A binder to this helix-turn-helix domain-containing protein from Alphaproteobacteria has to cover the leucines, isoleucine and aromatic rings of a largely helical surface while accommodating the lysine and arginine side chains among them. The starting point was a helical minibinder of 75 residues.

Target: MEHWKEKLKKVRENKPPSPATLSQLVEAYLESNKEHLLCLNGLYELIVQGTERPLIELVLKKTRYNQSKAAVILGLNRNTLKKKMIALNLSKVRKKSD

Starting binder: SEEEEEEMEEALRMAAQLTEEMLEEMKRELAELLSPGAASVLGRLFSHAKSRGNIEMMRRTVAAAFAAVERAQRQ

Structure prediction before any mutation:
Amino acid sequence: MEHWKEKLKKVRENKPPSPATLSQLVEAYLESNKEHLLCLNGLYELIVQGTERPLIELVLKKTRYNQSKAAVILGLNRNTLKKKMIALNLSKVRKKSD
Amino acid sequence: SEEEEEEMEEALRMAAQLTEEMLEEMKRELAELLSPGAASVLGRLFSHAKSRGNIEMMRRTVAAAFAAVERAQRQ
Repeated sequence: MEHWKEKLKKVRENKPPSPATLSQLVEAYLESNKEHLLCLNGLYELIVQGTERPLIELVLKKTRYNQSKAAVILGLNRNTLKKKMIALNLSKVRKKSD
Repeated sequence: SEEEEEEMEEALRMAAQLTEEMLEEMKRELAELLSPGAASVLGRLFSHAKSRGNIEMMRRTVAAAFAAVERAQRQ
């Protein structure tokens, strides 16, 4: 179907003043699945971990992966940050080229 | 709202005509127009639907992303 490619192209050419927000995505997702809500499970983890990952990753990069500094910035104790890094598959990342 | 429902219905009609390979491509393209947090959530929702072999769920996920992007463009 060529229709969707044309619409996507126009959407990309007409860039928004700001990217679509998480709230806009979550609202659209729940509306898209409104007739199937009872079949959805694990949404809290799927959505929450999705939001935590870019935040924690950005702060880790800015602190050159100094977990103590990152924990202070994030408002987390160090053990909590470690647990979240493991859950988000960020615990393996150590960058020497910061 | 009636406008939000009309937007979602159009996005769902477009998505219903896509194959899985096209859904993968459209998901990747739309992610570039989302905030980092939204893009991460889109990826997780899509991967979840795919792991369950639920192509209709995959379609609804892509439709939601498209509708969200279109709304952002009207600002």

All structures were computer models, and the binding effects were predicted from their interfaces rather than measured. Every mutation was made in the binder, and each mutant was compared with the baseline, the best design up to that point.

## Mutant 1: Ala65→Glu

Ala65→Glu was predicted to be strongly deleterious. Ala65, in binder helix 4, had only grazed target Leu25, and the mutant could not be placed on the target with confidence. A longer, charged side chain probably fitted poorly beside this leucine, where it would have to give up water without gaining a partner.

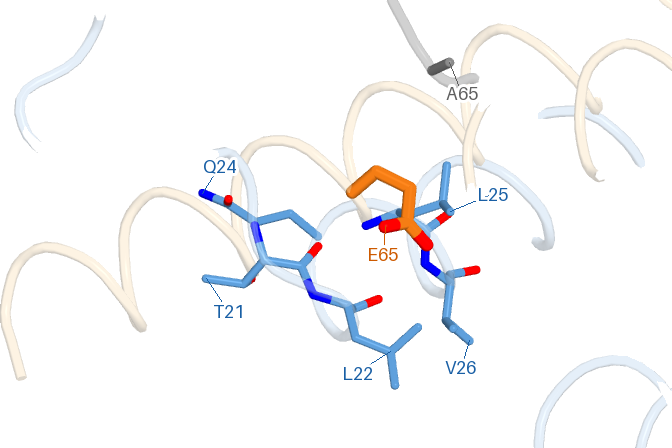
Ala65→Glu laid onto the baseline pose near target Gln24 and Leu25, with the old side chain gray, the new one orange and target residues blue. Only one of the repeated predictions is pictured each time, with dashes for its possible hydrogen bonds; the discussion ignores those that don't recur across predictions.

## Mutant 2: Glu25→Arg

Computed binding went down sharply with Glu25→Arg. The helix 2 glutamate had no persistent target contact, yet its replacement left the binding mode uncertain. Lost contacts could not explain this, but the nearby target helix carries Lys5, Lys7 and Lys9, so the charge reversal may have introduced repulsion.

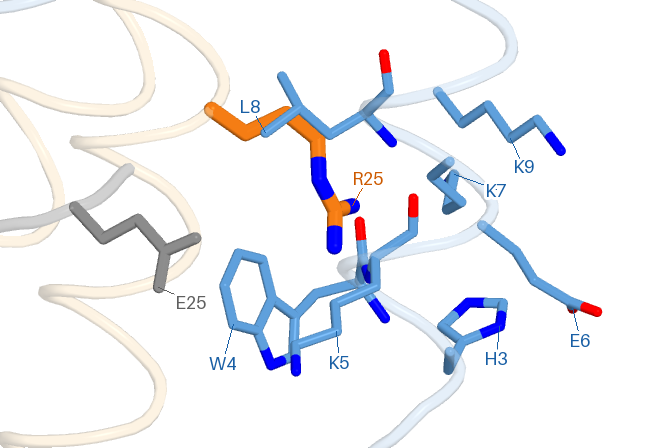
Glu25→Arg superimposed on the baseline pose beside target Trp4, Lys5, Lys7 and Lys9.

## Mutant 3: Met8→Lys/Val69→Met

Met8→Lys/Val69→Met ranked worse than the baseline. In binder helix 1, Met8 had rested against target Ala28, Glu31 and Ser32, whereas lysine reached only Glu31, forming a salt bridge. In helix 4, Met69 leaned on target Val11, replacing the valine's faint contacts with Val11 and Ala20. Binder Arg60 also lost a backbone hydrogen bond with target Ser32. An exposed ion pair may have been poor compensation for the methionine's broader packing, although the two mutations were not separated.

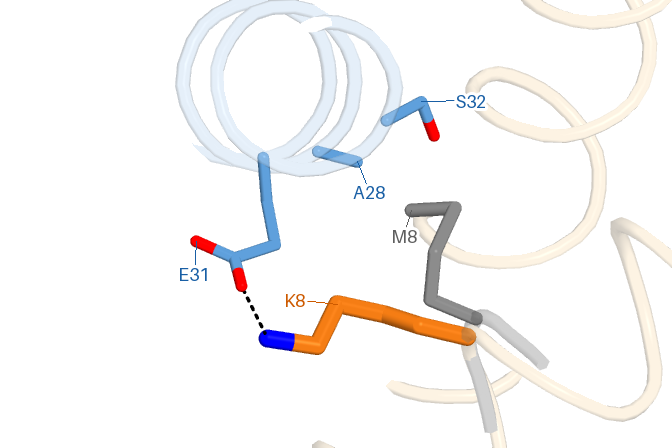
Met8→Lys with target Ala28, Glu31 and Ser32.

## Mutant 4: Leu34→Ile

Predicted binding was greatly reduced by Leu34→Ile, and no reliable complex emerged. Leu34 had lain against target Ala20, in the loop between binder helices 2 and 3. Its neighbors Leu33 and Ser35 both made backbone-to-backbone hydrogen bonds with that alanine. Isoleucine is as large as leucine but branches at the β-carbon, which may have disturbed the loop conformation behind this pairing.

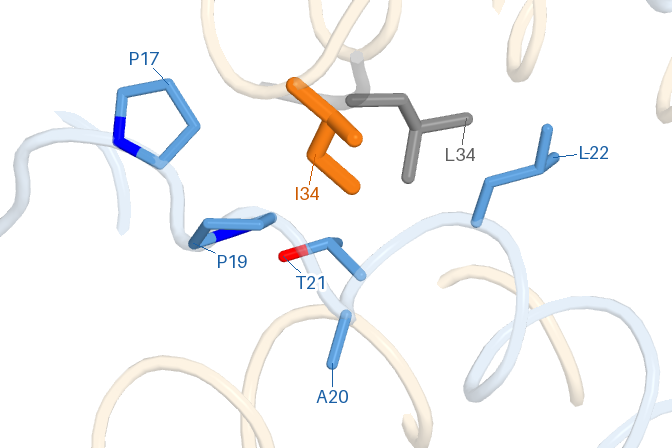
Leu34→Ile near target Pro19, Ala20 and Thr21.

## Mutant 5: Phe66→Leu

The Phe66→Leu mutant ranked far worse and lacked a well-defined position on the target. Phe66, in helix 4, had packed against target Lys7, with Trp4, Leu8 and Val11 nearby. Leucine preserved the nonpolar character, so the size and flat face of the ring were probably what mattered.

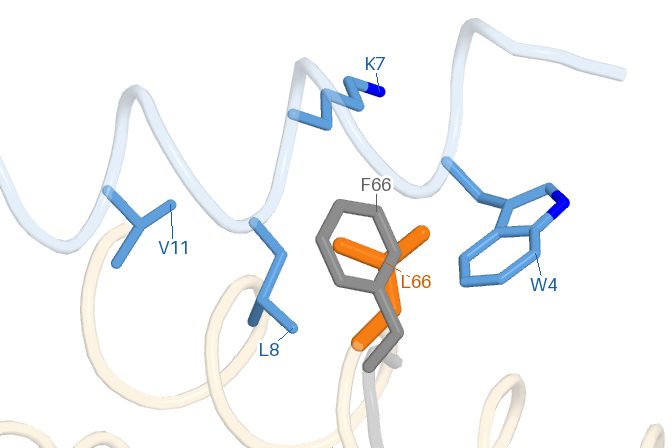
Phe66→Leu with target Trp4, Lys7, Leu8 and Val11.

## Mutant 6: Leu33→Val/Thr61→Ala

Leu33→Val/Thr61→Ala was predicted to be neutral. The shorter loop residue kept its backbone hydrogen bond with target Ala20 but no longer lay against Arg12, and binder Glu32 lost its salt bridge to that arginine. In helix 4, Ala61 settled against target Tyr29, which threonine had only brushed. Among other shifts, binder Ser35 gained a hydrogen bond to the Ala20 backbone. Gains and losses apparently balanced, and the baseline was retained.

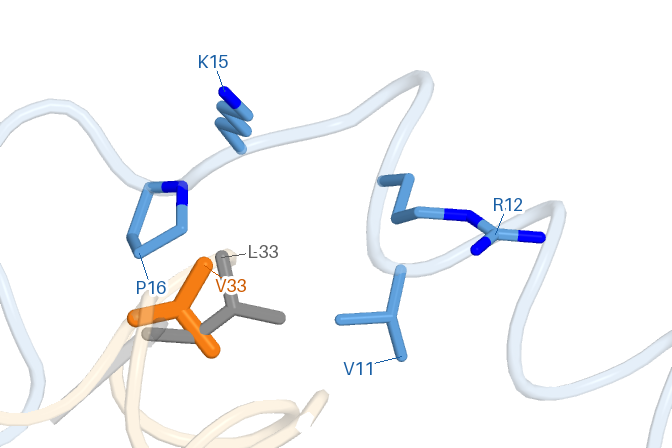
Leu33→Val beside target Val11, Arg12 and Pro16.

## Mutant 7: Ser40→Ala

Ser40→Ala left predicted binding essentially unchanged. The helix 3 serine had touched target Gly50 and hydrogen-bonded to its backbone, while alanine made no lasting contact. That bond seemed to contribute little, perhaps because water could serve the same role.

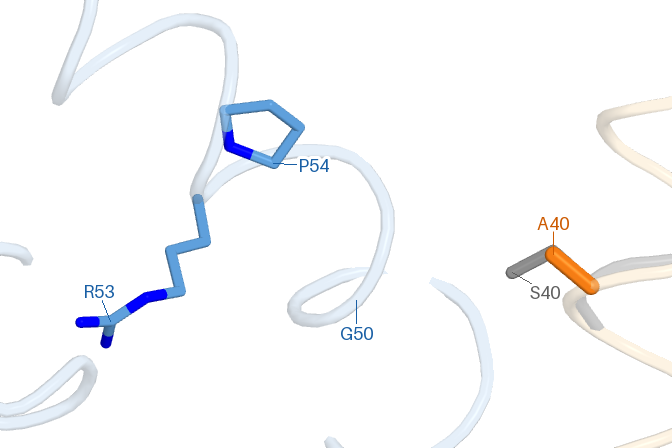
Ser40→Ala near target Gly50, Arg53 and Pro54.

## Mutant 8: Met22→Glu/Met57→Ala

Computed binding stayed about level with Met22→Glu/Met57→Ala, and neither mutation was kept. In helix 2, Met22 had made no consistent target contact, and glutamate only skimmed target Trp4, against which binder Glu25 now also rested. In helix 4, Ala57 gave up the methionine's marginal contact with target Leu40. Both positions appeared peripheral to the interface.

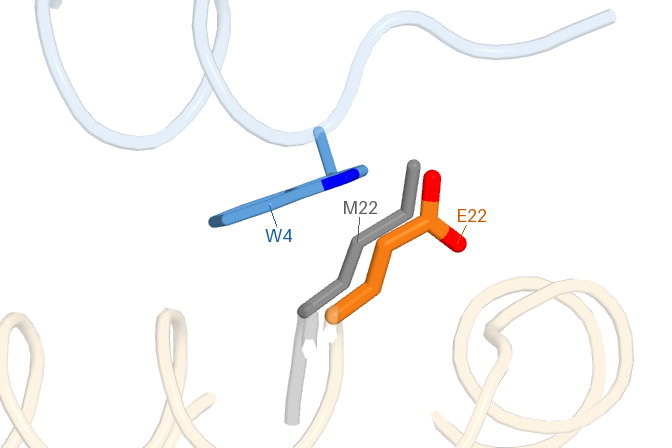
Met22→Glu next to target Trp4.

## Mutant 9: Met22→Trp/Leu45→Lys

Met22→Trp/Leu45→Lys was predicted to be highly deleterious, and the model did not settle on a binding mode. Leu45, in helix 3, had nestled against target Tyr29 and Leu46, so lysine would have brought a charge into a hydrophobic contact. This seemed the likelier cause, but crowding by the large tryptophan at position 22 could not be excluded.

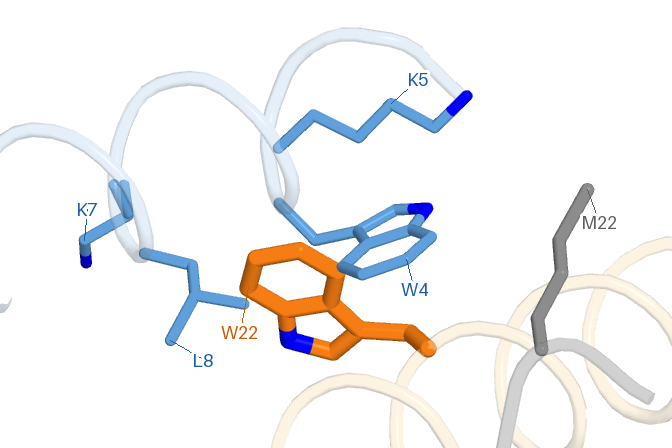
Met22→Trp overlaid on the baseline pose near target Trp4, Lys5 and Leu8.

## Mutant 10: Arg60→Leu/Ala65→Arg

With Arg60→Leu/Ala65→Arg, both in helix 4, computed binding fell steeply and the docking became unreliable. Arg60 had stretched along target Ser32, Asn33 and His36, hydrogen-bonding with the first two, and leucine has no polar side-chain group to offer such a patch. However, position 65 again received a long, charged residue beside target Leu25, which might alone have accounted for the loss.

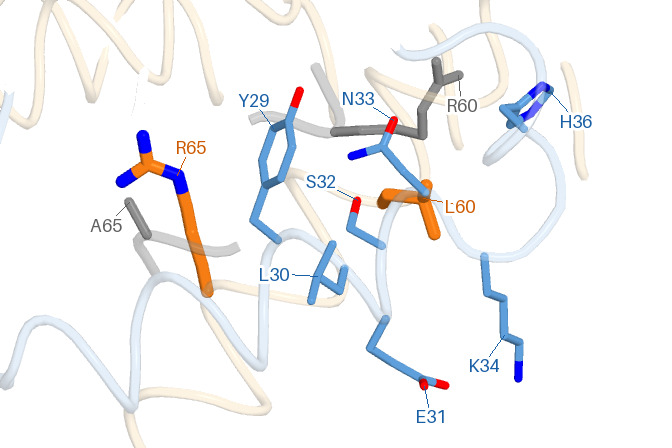
Arg60→Leu/Ala65→Arg laid onto the baseline pose, with target Tyr29, Ser32, Asn33 and His36.

## Mutant 11: Ser35→Val/Ala65→Lys

Ser35→Val/Ala65→Lys ranked far below the baseline and gave no dependable complex. Valine may have strained the loop where Ser35 had paired with the backbone of target Ala20, but its effect was not isolated. Glutamate, arginine and lysine at position 65 had now all accompanied large predicted losses, suggesting that the space beside target Leu25 suited neither sign of charge, or was simply too small.

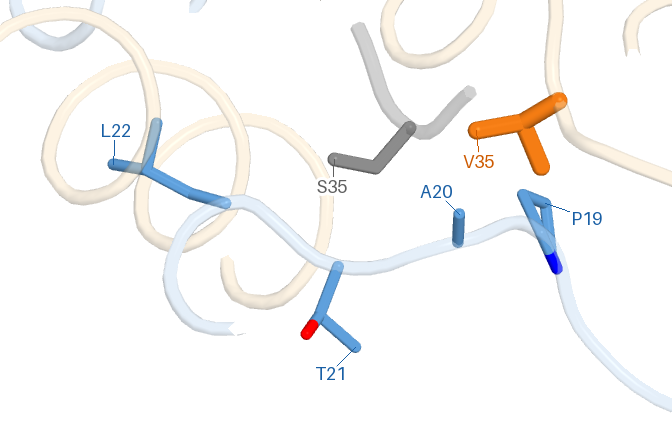
Ser35→Val superimposed on the baseline pose near target Pro19, Ala20 and Thr21.

## Mutant 12: Gln17→Met/Ala38→Val

The predicted effect of Gln17→Met/Ala38→Val was neutral. Position 17, in helix 1, had no steady hold on the target with either residue. In helix 3, Val38 met the same target residues as alanine, Leu22 and Leu25, while binder Leu33 and Ser35 lost their backbone hydrogen bonds with Ala20. Extra nonpolar bulk may have offset those losses, or the bonds may have mattered less than the loop's overall fit.

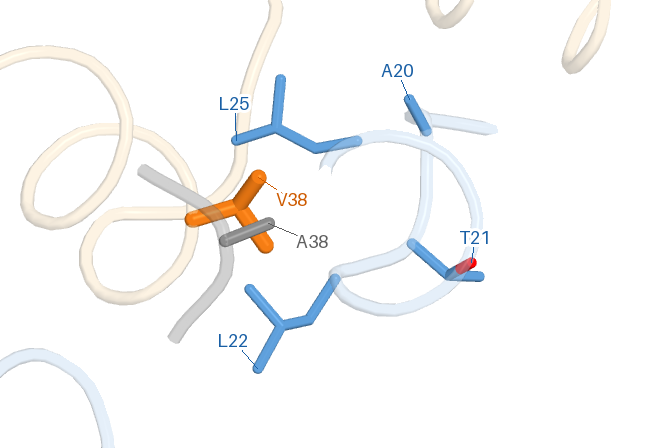
Gln17→Met/Ala38→Val at position 38, with target Ala20, Leu22 and Leu25.

## Mutant 13: Met22→Glu/Glu32→Asp

Predicted binding was improved by Met22→Glu/Glu32→Asp, which became the new baseline. Glu22 again made only glancing contact with target Trp4, and Asp32, in the loop, preserved the salt bridge to Arg12. Binder Glu29 gained packing against Trp4 and a backbone hydrogen bond with Arg12, and Leu33 reached Val11, although Met14 lost contact with Lys7.

The shorter acid may have drawn the loop closer, while Glu22 added negative charge near a lysine-rich target helix. Glu22 had earlier been part of a neutral pair, which hinted at a role for Asp32, but neither mutation was tested alone.

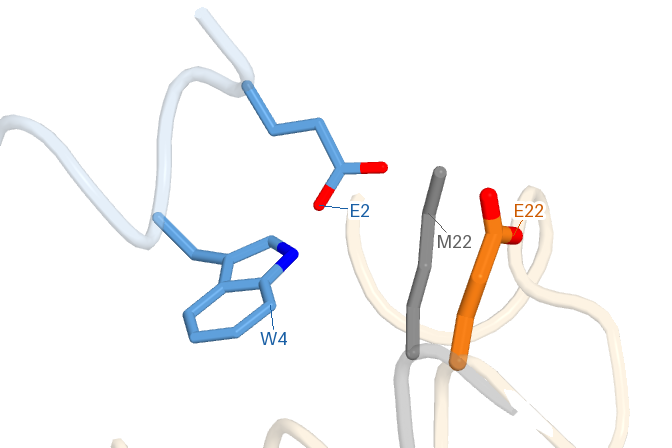
Met22→Glu with target Glu2 and Trp4.

## Mutant 14: Gly37→Phe

Gly37→Phe was predicted to be beneficial and was carried forward. Glycine, in helix 3, had scarcely reached target Leu22 and Gly50, whereas the ring lay against Leu22, Thr51, Pro54, Leu55 and Leu58. Along the same binder helix, Ser40 gained contact with target Pro54, Arg44 with Gly50 and Leu45 with Ile47, though Arg44 lost a hydrogen bond to the Leu46 backbone. The gain most plausibly came from covering a vacant hydrophobic patch, and removing glycine may also have steadied the helix.

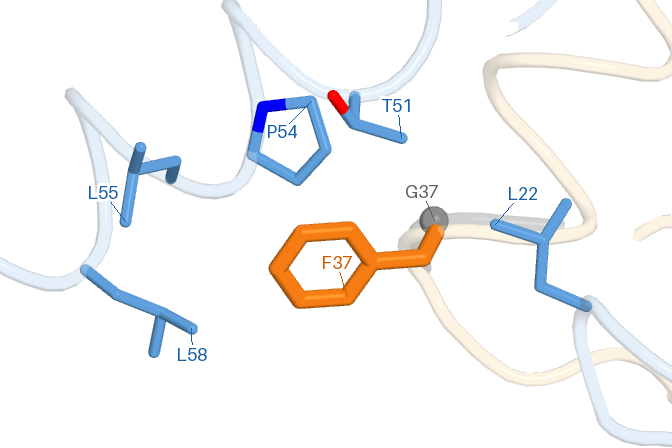
Gly37→Phe among target Leu22, Thr51, Pro54, Leu55 and Leu58.

## Mutant 15: Ala68→Phe

Ala68→Phe sent computed binding far below the updated baseline, and the mutant's placement was uncertain. Ala68, in helix 4, already fitted against target Gln24. With the two helices this close, a ring probably had no room and would have pushed them apart.

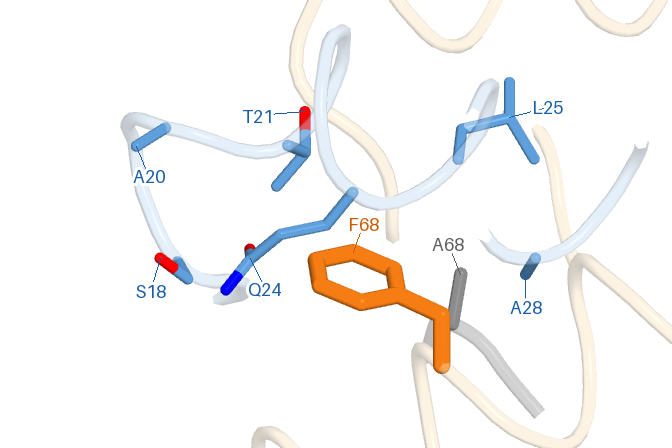
Ala68→Phe overlaid on the baseline pose near target Thr21, Gln24 and Leu25.

## Mutant 16: Gln75→Met

Gln75→Met ranked about the same as the baseline and was not adopted. Both side chains made only slight contact with target Gln24 from the binder's C-terminus, which was probably too exposed for added hydrophobicity to matter.

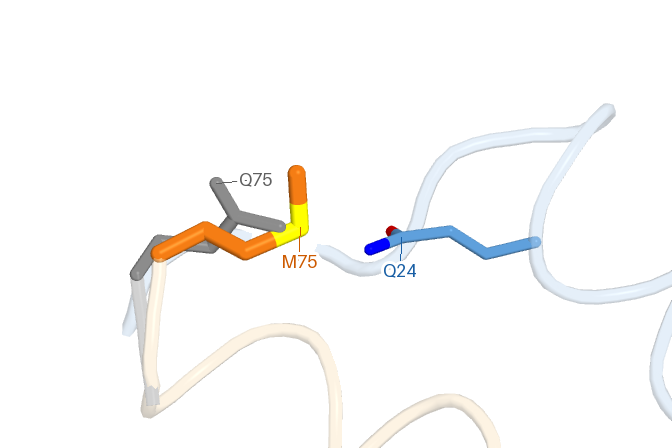
Gln75→Met beside target Gln24.

## Final design and site preferences

The best design was mutant 14, carrying Met22→Glu/Glu32→Asp/Gly37→Phe. It ranked far better than the starting binder, and its interface was modelled with confidence.

Final binder: SEEEEEEMEEALRMAAQLTEEELEEMKRELADLLSPFAASVLGRLFSHAKSRGNIEMMRRTVAAAFAAVERAQRQ

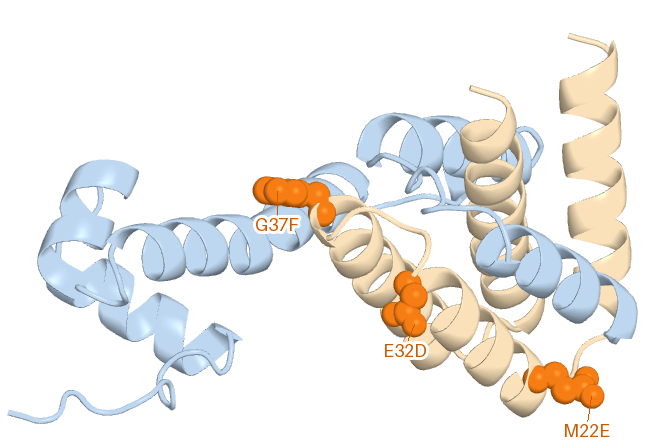
The final complex, with the target pale blue, the binder pale orange and the side chains of Met22→Glu/Glu32→Asp/Gly37→Phe as orange spheres.

The predictions favored a nonpolar face on binder helix 3, with a large ring at position 37 covering the target patch from Leu22 to Leu58, and Ala38, Val41 and Leu45 meeting target Leu22, Leu25, Tyr29, Leu46 and Ile47. In helix 4, they favored aromatic Phe66 against target Trp4, Lys7 and Leu8, and small residues at 65 and 68, opposite Leu25 and Gln24. They also supported keeping Leu34 in the loop that paired with target Ala20.

Acidic binder residues suited the target's basic first helix, where Glu10, Glu25 and Glu29 formed salt bridges with Lys7, Lys5 and Arg12, respectively, in the final model. Binder Met8 and Arg60 covered the region around target Ser32, although their individual contributions remained unresolved.

The predictions argued against positive charge at binder position 25, β-branching at 34, long charged side chains at 65, a smaller aliphatic residue at 66, bulk at 68 and, less certainly, charge at 45.